# Antibody side chains at the surface of a ribonuclease P protein

A phenylalanine sits in the loop just beyond an aromatic-rich strand of the ribonuclease P protein component from Mangrovibacterium, near a lysine-rich helix. This protein is the target for an antibody Fv. All structures and effects described here are computed predictions, and binding has not been measured.

Target: MGEFCLSKSDRLHSKKLIGELFEQGESFFVFPLKVVFLKASFDDGKAVKAAFSVSKRNFKRAVKRNYLKRLMREAYRLNRPALSSFLDERGEQLSVMFIYAAKELRDYQTVEKGMLKALDKLKLMLGDPE

Starting Fv: VH: QVQLQESGPGLVAPSQSLSITCTVSGFSLTDDDVNWVRQPPGKGLEWLGMILISGLTAYNSALKSRLSISKDNSKSQVFLKMNSLHTDDTARYYCARDDGRGLDYWGQGTTLTVSS VL: DIVLTQSPASLSASVGETVTITCRASGNIKGYLAWYQQKQGKSPQLLVYYADNLLDGVPSRFSGSGSGTQYSLKINSLQPEDFGSYYCQHTLNGTSTFGGGTKLEIK

Predicted complex (target, then binder):
């Protein structure tokens, strides 16, 4: 679906990169999200490429899953510049997947609070630059 | 079954250093984070720091200059070191697992007494 | 650093009563707050994560709430096994602080 403020180049589309993310990436759970991330190299100069997922197991109806994906994308879109700047200062690039892992439908405010915590945890998980 | 066990010196003189080992079982240190928490006698809990699956660390800012957390994944061990001990460092020291939801499993703790 | 102030510091209540324990943060901690129970002589146990999510296996009489700087743990229909100390914890900015604790005694 069209993300007005997230460009195609900000999204993680590569099946290979997504596969590598799950095979080699680090992960942590921060309510209501599970975050999977891996340092990467992109030819287009982007610091981060992000994907968003909702488990069909937890939410059988596509309407609910699409709703939760929109919430995560919007929360990420509004708050991603700080993460991009953090990575640019380090000269690093990151593939990340945000997964809605809570069992219940949550509102935008809850998803945004979780996204903020997840983005902050990513900075911690990447550590200070040397 | 997830278990954590702390092992430390029991009694240490002021100005010396503390070394406590947390031995874990039932999970891999490559899968879950470990936090350190202490509790002075009759008082509340104080977070000391943590070590993430990647080995990156974070510390309580008031204690950061005296703390070092490290681990050996192959031995299932996490290490807490604290320098320049004061009598105020007398406490029970815990290690605890964080599987991404909070500190869900704790060791029984080991008591440190700092006294001349 | 964020300071967590718990109130009351102690309280007594009868079996069957409802009690509320509060945790006030010195700055906005955005819900990164967990609640722990510690029974006398035992290690703490996680009850609630991210302010209002009950950990599996915790009795449904426990519930957490709050936002911003104000958080609460509510225990409905208090049982004898609920006595002990309760602590809040925040995890904002990749570091953490515990509250000073609340001692709950059953009358």
């Amino acid at each position: 679906m069209g993300e007005f403020c997230l460009s195609k180049s900000d999204r993680l589309h590569s099946k290979k990169l997504i596969g590598e993310l799950f095979e080699q990436g680090e992960s942590f759970f921060v309510f209501p999200l599970k975050v999977v991330f891996l340092k990467a190299s992109f030819d287009d100069g982007k610091a981060v490429k992000a994907a968003f997922s909702v488990s069909k197991r937890n939410f059988k109806r596509a309407v609910k899953r699409n709703y939760l994906k929109r919430l995560m994308r919007e929360a990420y879109r509004l708050n991603r510049p700080a993460l991009s700047s953090f990575l640019d200062e380090r000269g690093e690039q990151l593939s990340v997947m945000f997964i809605y892992a809570a069992k219940e439908l949550r509102d935008y405010q809850t998803v945004e609070k979780g996204m903020l915590k997840a983005l902050d945890k990513l900075k911690l998980m990447l550590g200070d630059p040397e | 079954q997830v278990q954590l066990q702390e092992s430390g010196p029991g009694l240490v003189a002021p100005s010396q250093s503390l070394s406590i080992t947390c031995t874990v079982s039932g999970f891999s240190l490559t899968d879950d984070d470990v936090n350190w928490v202490r509790q002075p006698p009759g008082k509340g809990l104080e977070w000391l720091g943590m070590i993430l699956i990647s080995g990156l660390t974070a510390y309580n800012s008031a204690l950061k200059s005296r703390l070092s957390i490290s681990k050996d994944n192959s031995k299932s061990q996490v290490f807490l070191k604290m320098n320049s001990l004061h009598t105020d460092d007398t406490a029970r020291y815990y290690c605890a697992r964080d599987d991404g939801r909070g500190l869900d499993y704790w060791g029984q703790g080991t008591t440190l007494t700092v006294s001349s | 650093d964020i300071v967590l102030t718990q109130s009351p510091a102690s309280l007594s209540a009868s079996v069957g009563e409802t009690v509320t324990i509060t945790c006030r943060a010195s700055g906005n901690i955005k819900g990164y707050l967990a609640w722990y129970q510690q029974k006398q002589g035992k290690s703490p146990q996680l009850l609630v994560y991210y302010a209002d999510n009950l950990l599996d296996g915790v009795p449904s009489r426990f519930s957490g709430s709050g936002s911003g700087t104000q958080y609460s743990l509510k225990i409905n229909s208090l049982q004898p096994e609920d006595f002990g100390s309760y602590y809040c914890q925040h995890t904002l900015n990749g570091t953490s602080t515990f509250g000073g604790g609340t001692k709950l005694e059953i009358k």

The prefixes H: and L: mark the antibody's heavy and light chains, each numbered sequentially, and unprefixed residues belong to the target. Each round is compared with the baseline, the best design so far. The first baseline is the starting Fv, which has no reliably placed binding mode.

## Round 1: H:Gly100Val

A branched hydrophobic side chain replaces a CDR-H3 glycine with no assignable contacts. The predicted outcome is a decline in binding. Placement remains uncertain, so contacts cannot explain it.

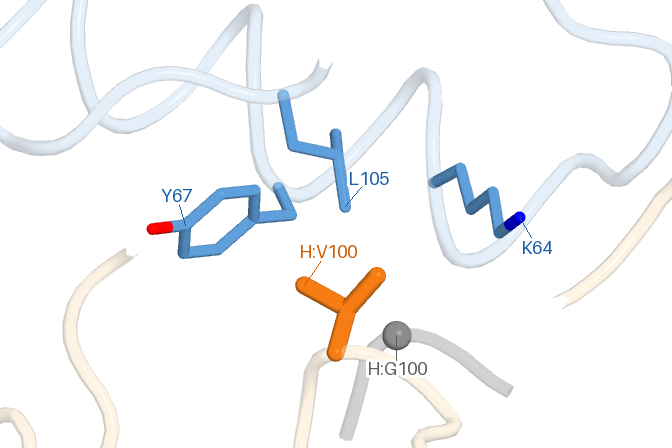
H:Gly100Val near Lys64, Tyr67 and Leu105, with the old binder overlaid on the new pose (old side chain gray, new orange, target residues blue). Here and below, any dashes link polar atoms that lie close in one sampled model; the discussion ignores those that don't recur across predictions.

## Round 2: H:Gly100Lys + L:Tyr32Phe + L:Asn53Asp

These changes add a positive charge to CDR-H3, remove a hydroxyl from CDR-L1 and add a negative charge to CDR-L2, all at positions without established partners. The combination is predicted to be detrimental. No dependable pose emerges, and the three effects cannot be separated.

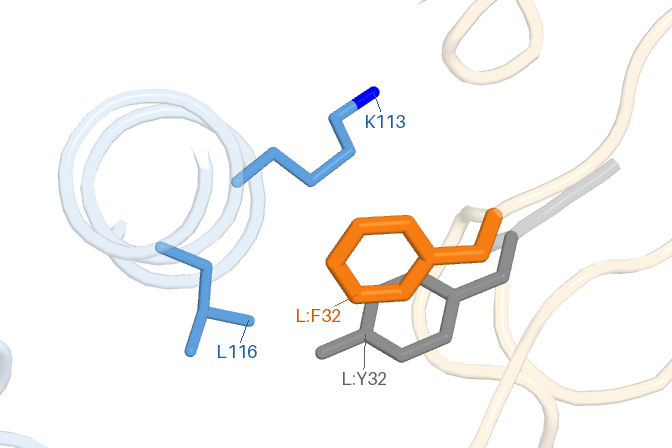
L:Tyr32Phe near Lys113 and Leu116, with the old binder overlaid on the new pose.

## Round 3: H:Gly100Asp

The same glycine, still without known contacts, becomes an acidic residue. Predicted binding worsens. The complex stays ill-defined, offering no structural explanation.

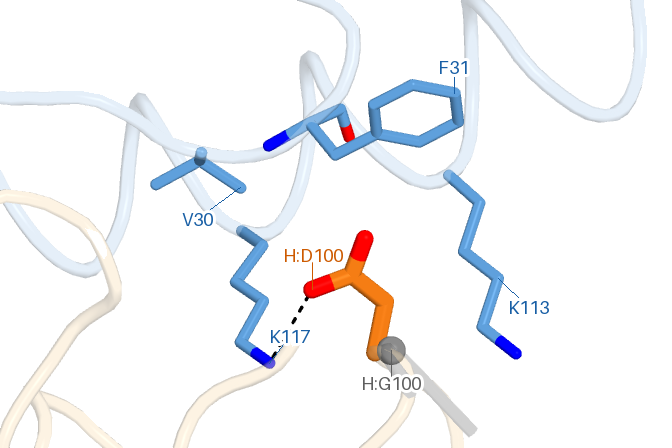
H:Gly100Asp near Val30, Phe31, Lys113 and Lys117, with the old binder overlaid on the new pose.

## Round 4: H:Met50Leu + H:Gly100Tyr + H:Arg101Tyr

Leucine replaces a CDR-H2 methionine and two tyrosines enter CDR-H3, where the old contacts are likewise unknown. The computed consequence is a loss in binding. The added rings yield no settled interface, and the starting Fv remains the baseline.

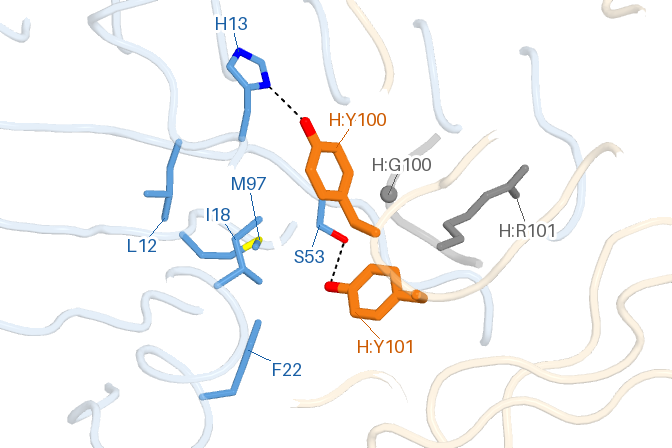
H:Gly100Tyr + H:Arg101Tyr near Leu12, His13, Ile18, Phe22, Ser53 and Met97, with the old binder overlaid on the new pose.

## Round 5: H:Asp32Tyr

An aromatic ring replaces a CDR-H1 aspartate with no defined partner. Introducing it greatly increases predicted affinity, and the variant becomes the baseline.

The Fv now adopts a well-defined pose, with H:Tyr32 packed against Phe29 on the target's strand. A nonpolar surface probably suits this phenylalanine better than a carboxylate, which is costly to strip of water.

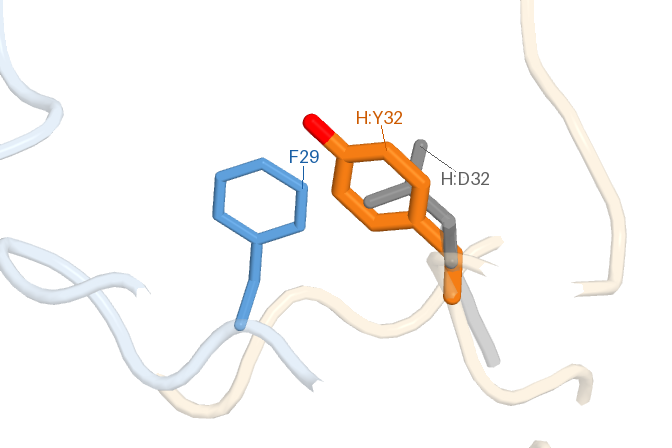
H:Asp32Tyr beside Phe29, with the old binder overlaid on the new pose.

## Round 6: L:Tyr32Pro + L:Tyr49Ile

L:Tyr32 hydrogen-bonds to the Lys113 backbone and lies against Lys113 and Lys117, while the framework residue L:Tyr49 rests on Phe31. With both replaced, the Fv is expected to fall far below the baseline.

The defined pose disappears. Proline cannot supply the hydroxyl and isoleucine lacks a flat ring, so either change could be responsible.

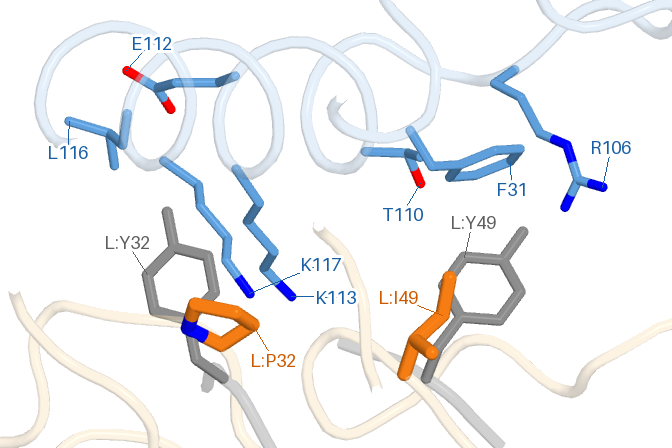
L:Tyr32Pro + L:Tyr49Ile with target residues including Phe31, Lys113 and Lys117.

## Round 7: H:Tyr32Leu + L:Thr91Ser + L:Gly94Phe

H:Tyr32 packs against Phe29. In CDR-L3, L:Thr91 hydrogen-bonds to Lys117 through its backbone and side chain, and L:Gly94 only grazes Leu124. The predicted outcome is an improvement, and all three changes are carried forward.

H:Leu32 still meets Phe29, so that contact does not require an aromatic ring, and L:Ser91 preserves the hydrogen bonding. L:Phe94 adds packing against Lys121 and Leu124. Covering this part of the helix plausibly helps, although no change is tested alone.

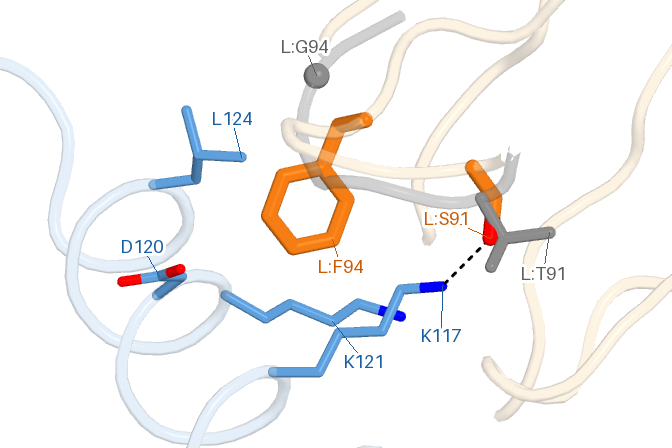
L:Gly94Phe + L:Thr91Ser with Lys117, Asp120, Lys121 and Leu124.

## Round 8: H:Ser54Thr + L:Tyr49Trp

Both changes enlarge a contact residue: H:Ser54 in CDR-H2 touches Met125, and L:Tyr49 lies on Phe31. The pair is predicted to be strongly detrimental.

The Fv can no longer be placed reliably. Tryptophan may be too bulky beside Phe31, but this round cannot exclude an effect of the threonine.

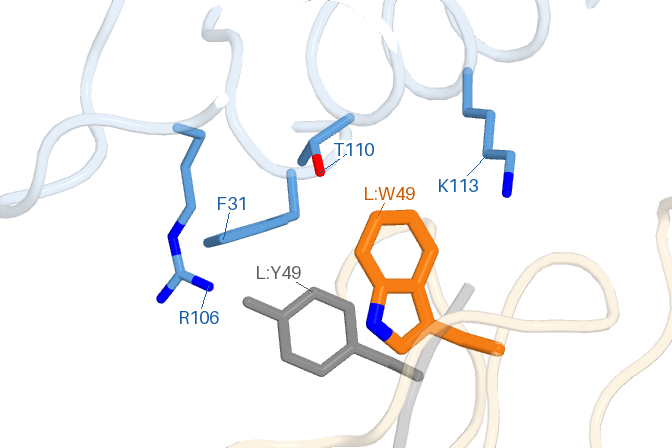
L:Tyr49Trp with Phe31, Arg106, Thr110 and Lys113.

## Round 9: H:Arg101Lys + L:Tyr50Thr + L:Phe94Tyr

H:Arg101 packs against Phe31, and L:Phe94 against Lys121 and Leu124. L:Tyr50 in CDR-L2 hydrogen-bonds to the Phe31 backbone while covering Lys113 and Gly114. With these three changes, modelled binding worsens sharply.

No clear pose survives. Threonine is probably too short to link loop and helix as tyrosine does. Losing arginine's flat guanidinium group, or adding a hydroxyl near Leu124, could also contribute.

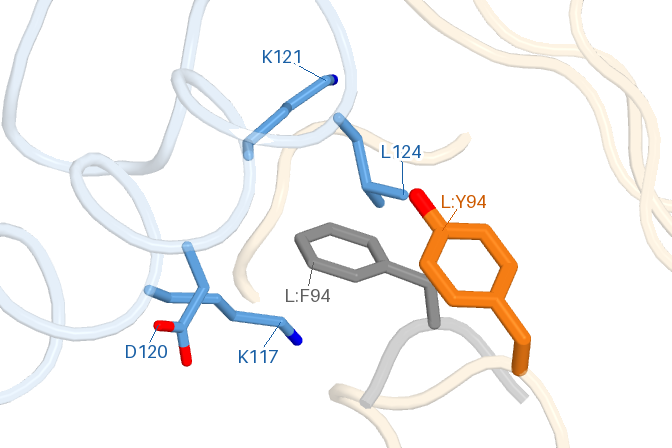
L:Phe94Tyr with Lys117, Asp120, Lys121 and Leu124, the variant overlaid on the earlier design's pose.

## Round 10: H:Thr30Ile + H:Ser54Thr + H:Leu56Asp

H:Thr30 brushes Ser27, H:Ser54 touches Met125, and H:Leu56 packs against Leu124. The computed consequence is a loss in binding.

H:Ile30 and H:Thr54 keep the old contacts, but H:Asp56 hardly reaches Leu124. Placing a charge beside this hydrophobic residue is the likeliest cost. Because the pose survives with H:Thr54, tryptophan becomes the stronger suspect in round 8.

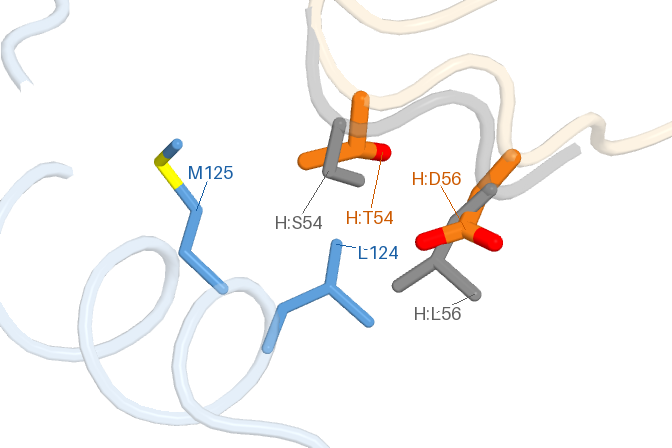
H:Ser54Thr + H:Leu56Asp with Leu124 and Met125.

## Round 11: H:Gly100Leu + L:Tyr50Ile

The H:Gly100 backbone hydrogen-bonds to Lys117, and L:Tyr50 links Phe31 to Lys113 and Gly114. Introducing both changes greatly decreases predicted affinity.

The pose becomes uncertain. Isoleucine lacks the tyrosine's reach and hydroxyl, and any side chain at H:100 may crowd the interface or disturb the loop. This reading fits the earlier variants at both positions, but the two effects are not separated.

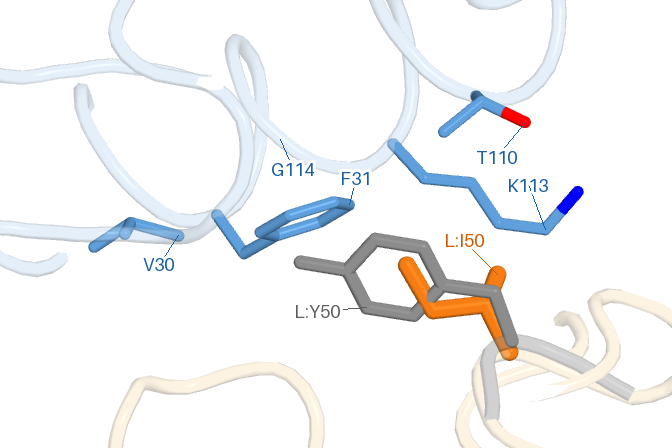
L:Tyr50Ile with Val30, Phe31, Thr110, Lys113 and Gly114, the variant overlaid on the earlier design's pose.

## Round 12: L:Asn53Ser + L:Asn93Val

L:Asn53 hydrogen-bonds to Thr110, whereas L:Asn93 has no persistent partner. With both changes, the Fv is expected to outbind the baseline, which it replaces.

L:Ser53 only skims Thr110 and Lys113, while L:Val93 packs against Lys121 and Leu124. Nearby, L:Tyr32 gains hydrogen bonds to Asp120 and the Leu116 backbone, L:Leu92 gains packing on Lys117, and L:Ser91 loses its side-chain bond to Lys117. A closer fit along the helix appears to outweigh the lost bonds, though neither change can be credited alone.

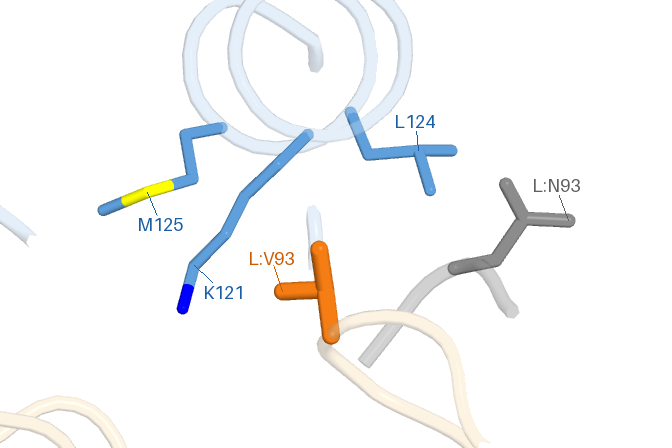
L:Asn93Val with Lys121, Leu124 and Met125, the old binder overlaid on the new pose.

## Round 13: H:Thr57Ser + L:Asp56Glu

H:Thr57 makes no lasting contact, and L:Asp56 forms a salt bridge with Arg106 close to the like-charged Glu104. The predicted outcome is essentially no change, so the baseline stays.

H:Ser57 also lacks a partner. L:Glu56 loses the salt bridge and remains near Glu104, which suggests that this bridge contributes little.

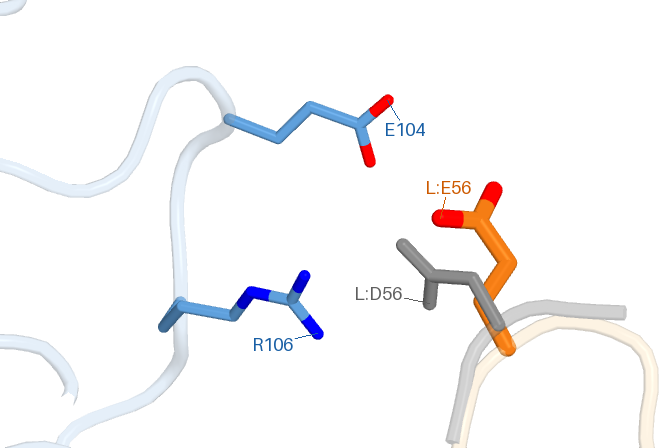
L:Asp56Glu with Glu104 and Arg106.

## Round 14: H:Ile53Thr

H:Ile53 in CDR-H2 packs against Phe28. The smaller, more polar threonine is predicted to be roughly neutral and is not adopted.

H:Thr53 gives up Phe28 and only lightly touches Ser27, implying that this packing is dispensable.

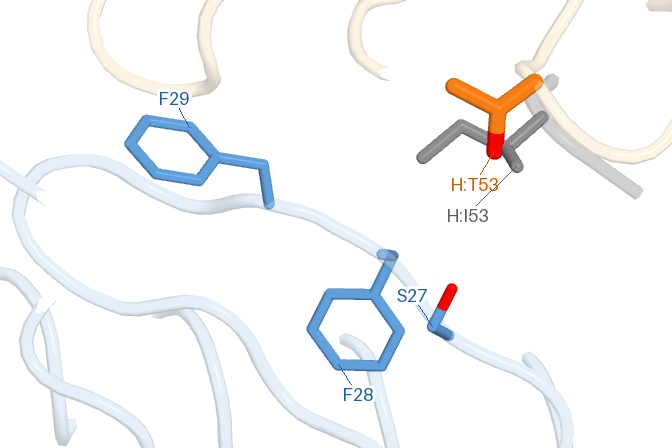
H:Ile53Thr with Ser27, Phe28 and Phe29.

## The resulting design

The best design comes from round 12 and carries H:Asp32Leu + L:Asn53Ser + L:Thr91Ser + L:Asn93Val + L:Gly94Phe. It has a well-defined modelled interface and is predicted to bind far better than the starting Fv.

Final Fv: VH: QVQLQESGPGLVAPSQSLSITCTVSGFSLTDLDVNWVRQPPGKGLEWLGMILISGLTAYNSALKSRLSISKDNSKSQVFLKMNSLHTDDTARYYCARDDGRGLDYWGQGTTLTVSS VL: DIVLTQSPASLSASVGETVTITCRASGNIKGYLAWYQQKQGKSPQLLVYYADSLLDGVPSRFSGSGSGTQYSLKINSLQPEDFGSYYCQHSLVFTSTFGGGTKLEIK

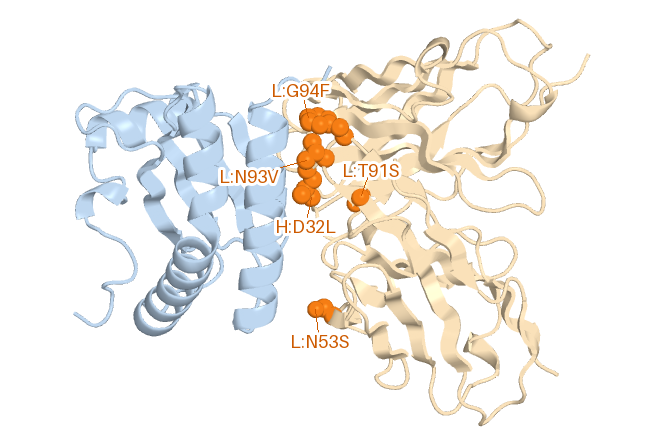
The final complex, with the target pale blue, the binder pale orange and side chains that differ from the start as orange spheres.

## What the target wants from a binder

On the strand, the predictions favor a hydrophobic residue at H:32 against Phe29, either tyrosine or leucine. Around Phe31 they favor keeping L:Tyr49, L:Tyr50 and H:Arg101, although these were only changed in combinations.

Along the helix, they favor nonpolar side chains at L:92, L:93, L:94 and H:56, covering Leu124 and the aliphatic stems of Lys117 and Lys121. L:Tyr32 supplies both packing and hydrogen bonds, and the backbones of H:Gly100 and L:Ser91 engage Lys117. Salt bridges join H:Asp33 to Lys121, L:Lys30 to Asp120 and L:Asp52 to Lys113, but their value is untested. The Phe28 and Arg106 contacts appear to matter little.

The predictions argue against any of the tested side chains at H:100, a carboxylate facing Phe29 or Leu124, and replacement of the light-chain interface tyrosines.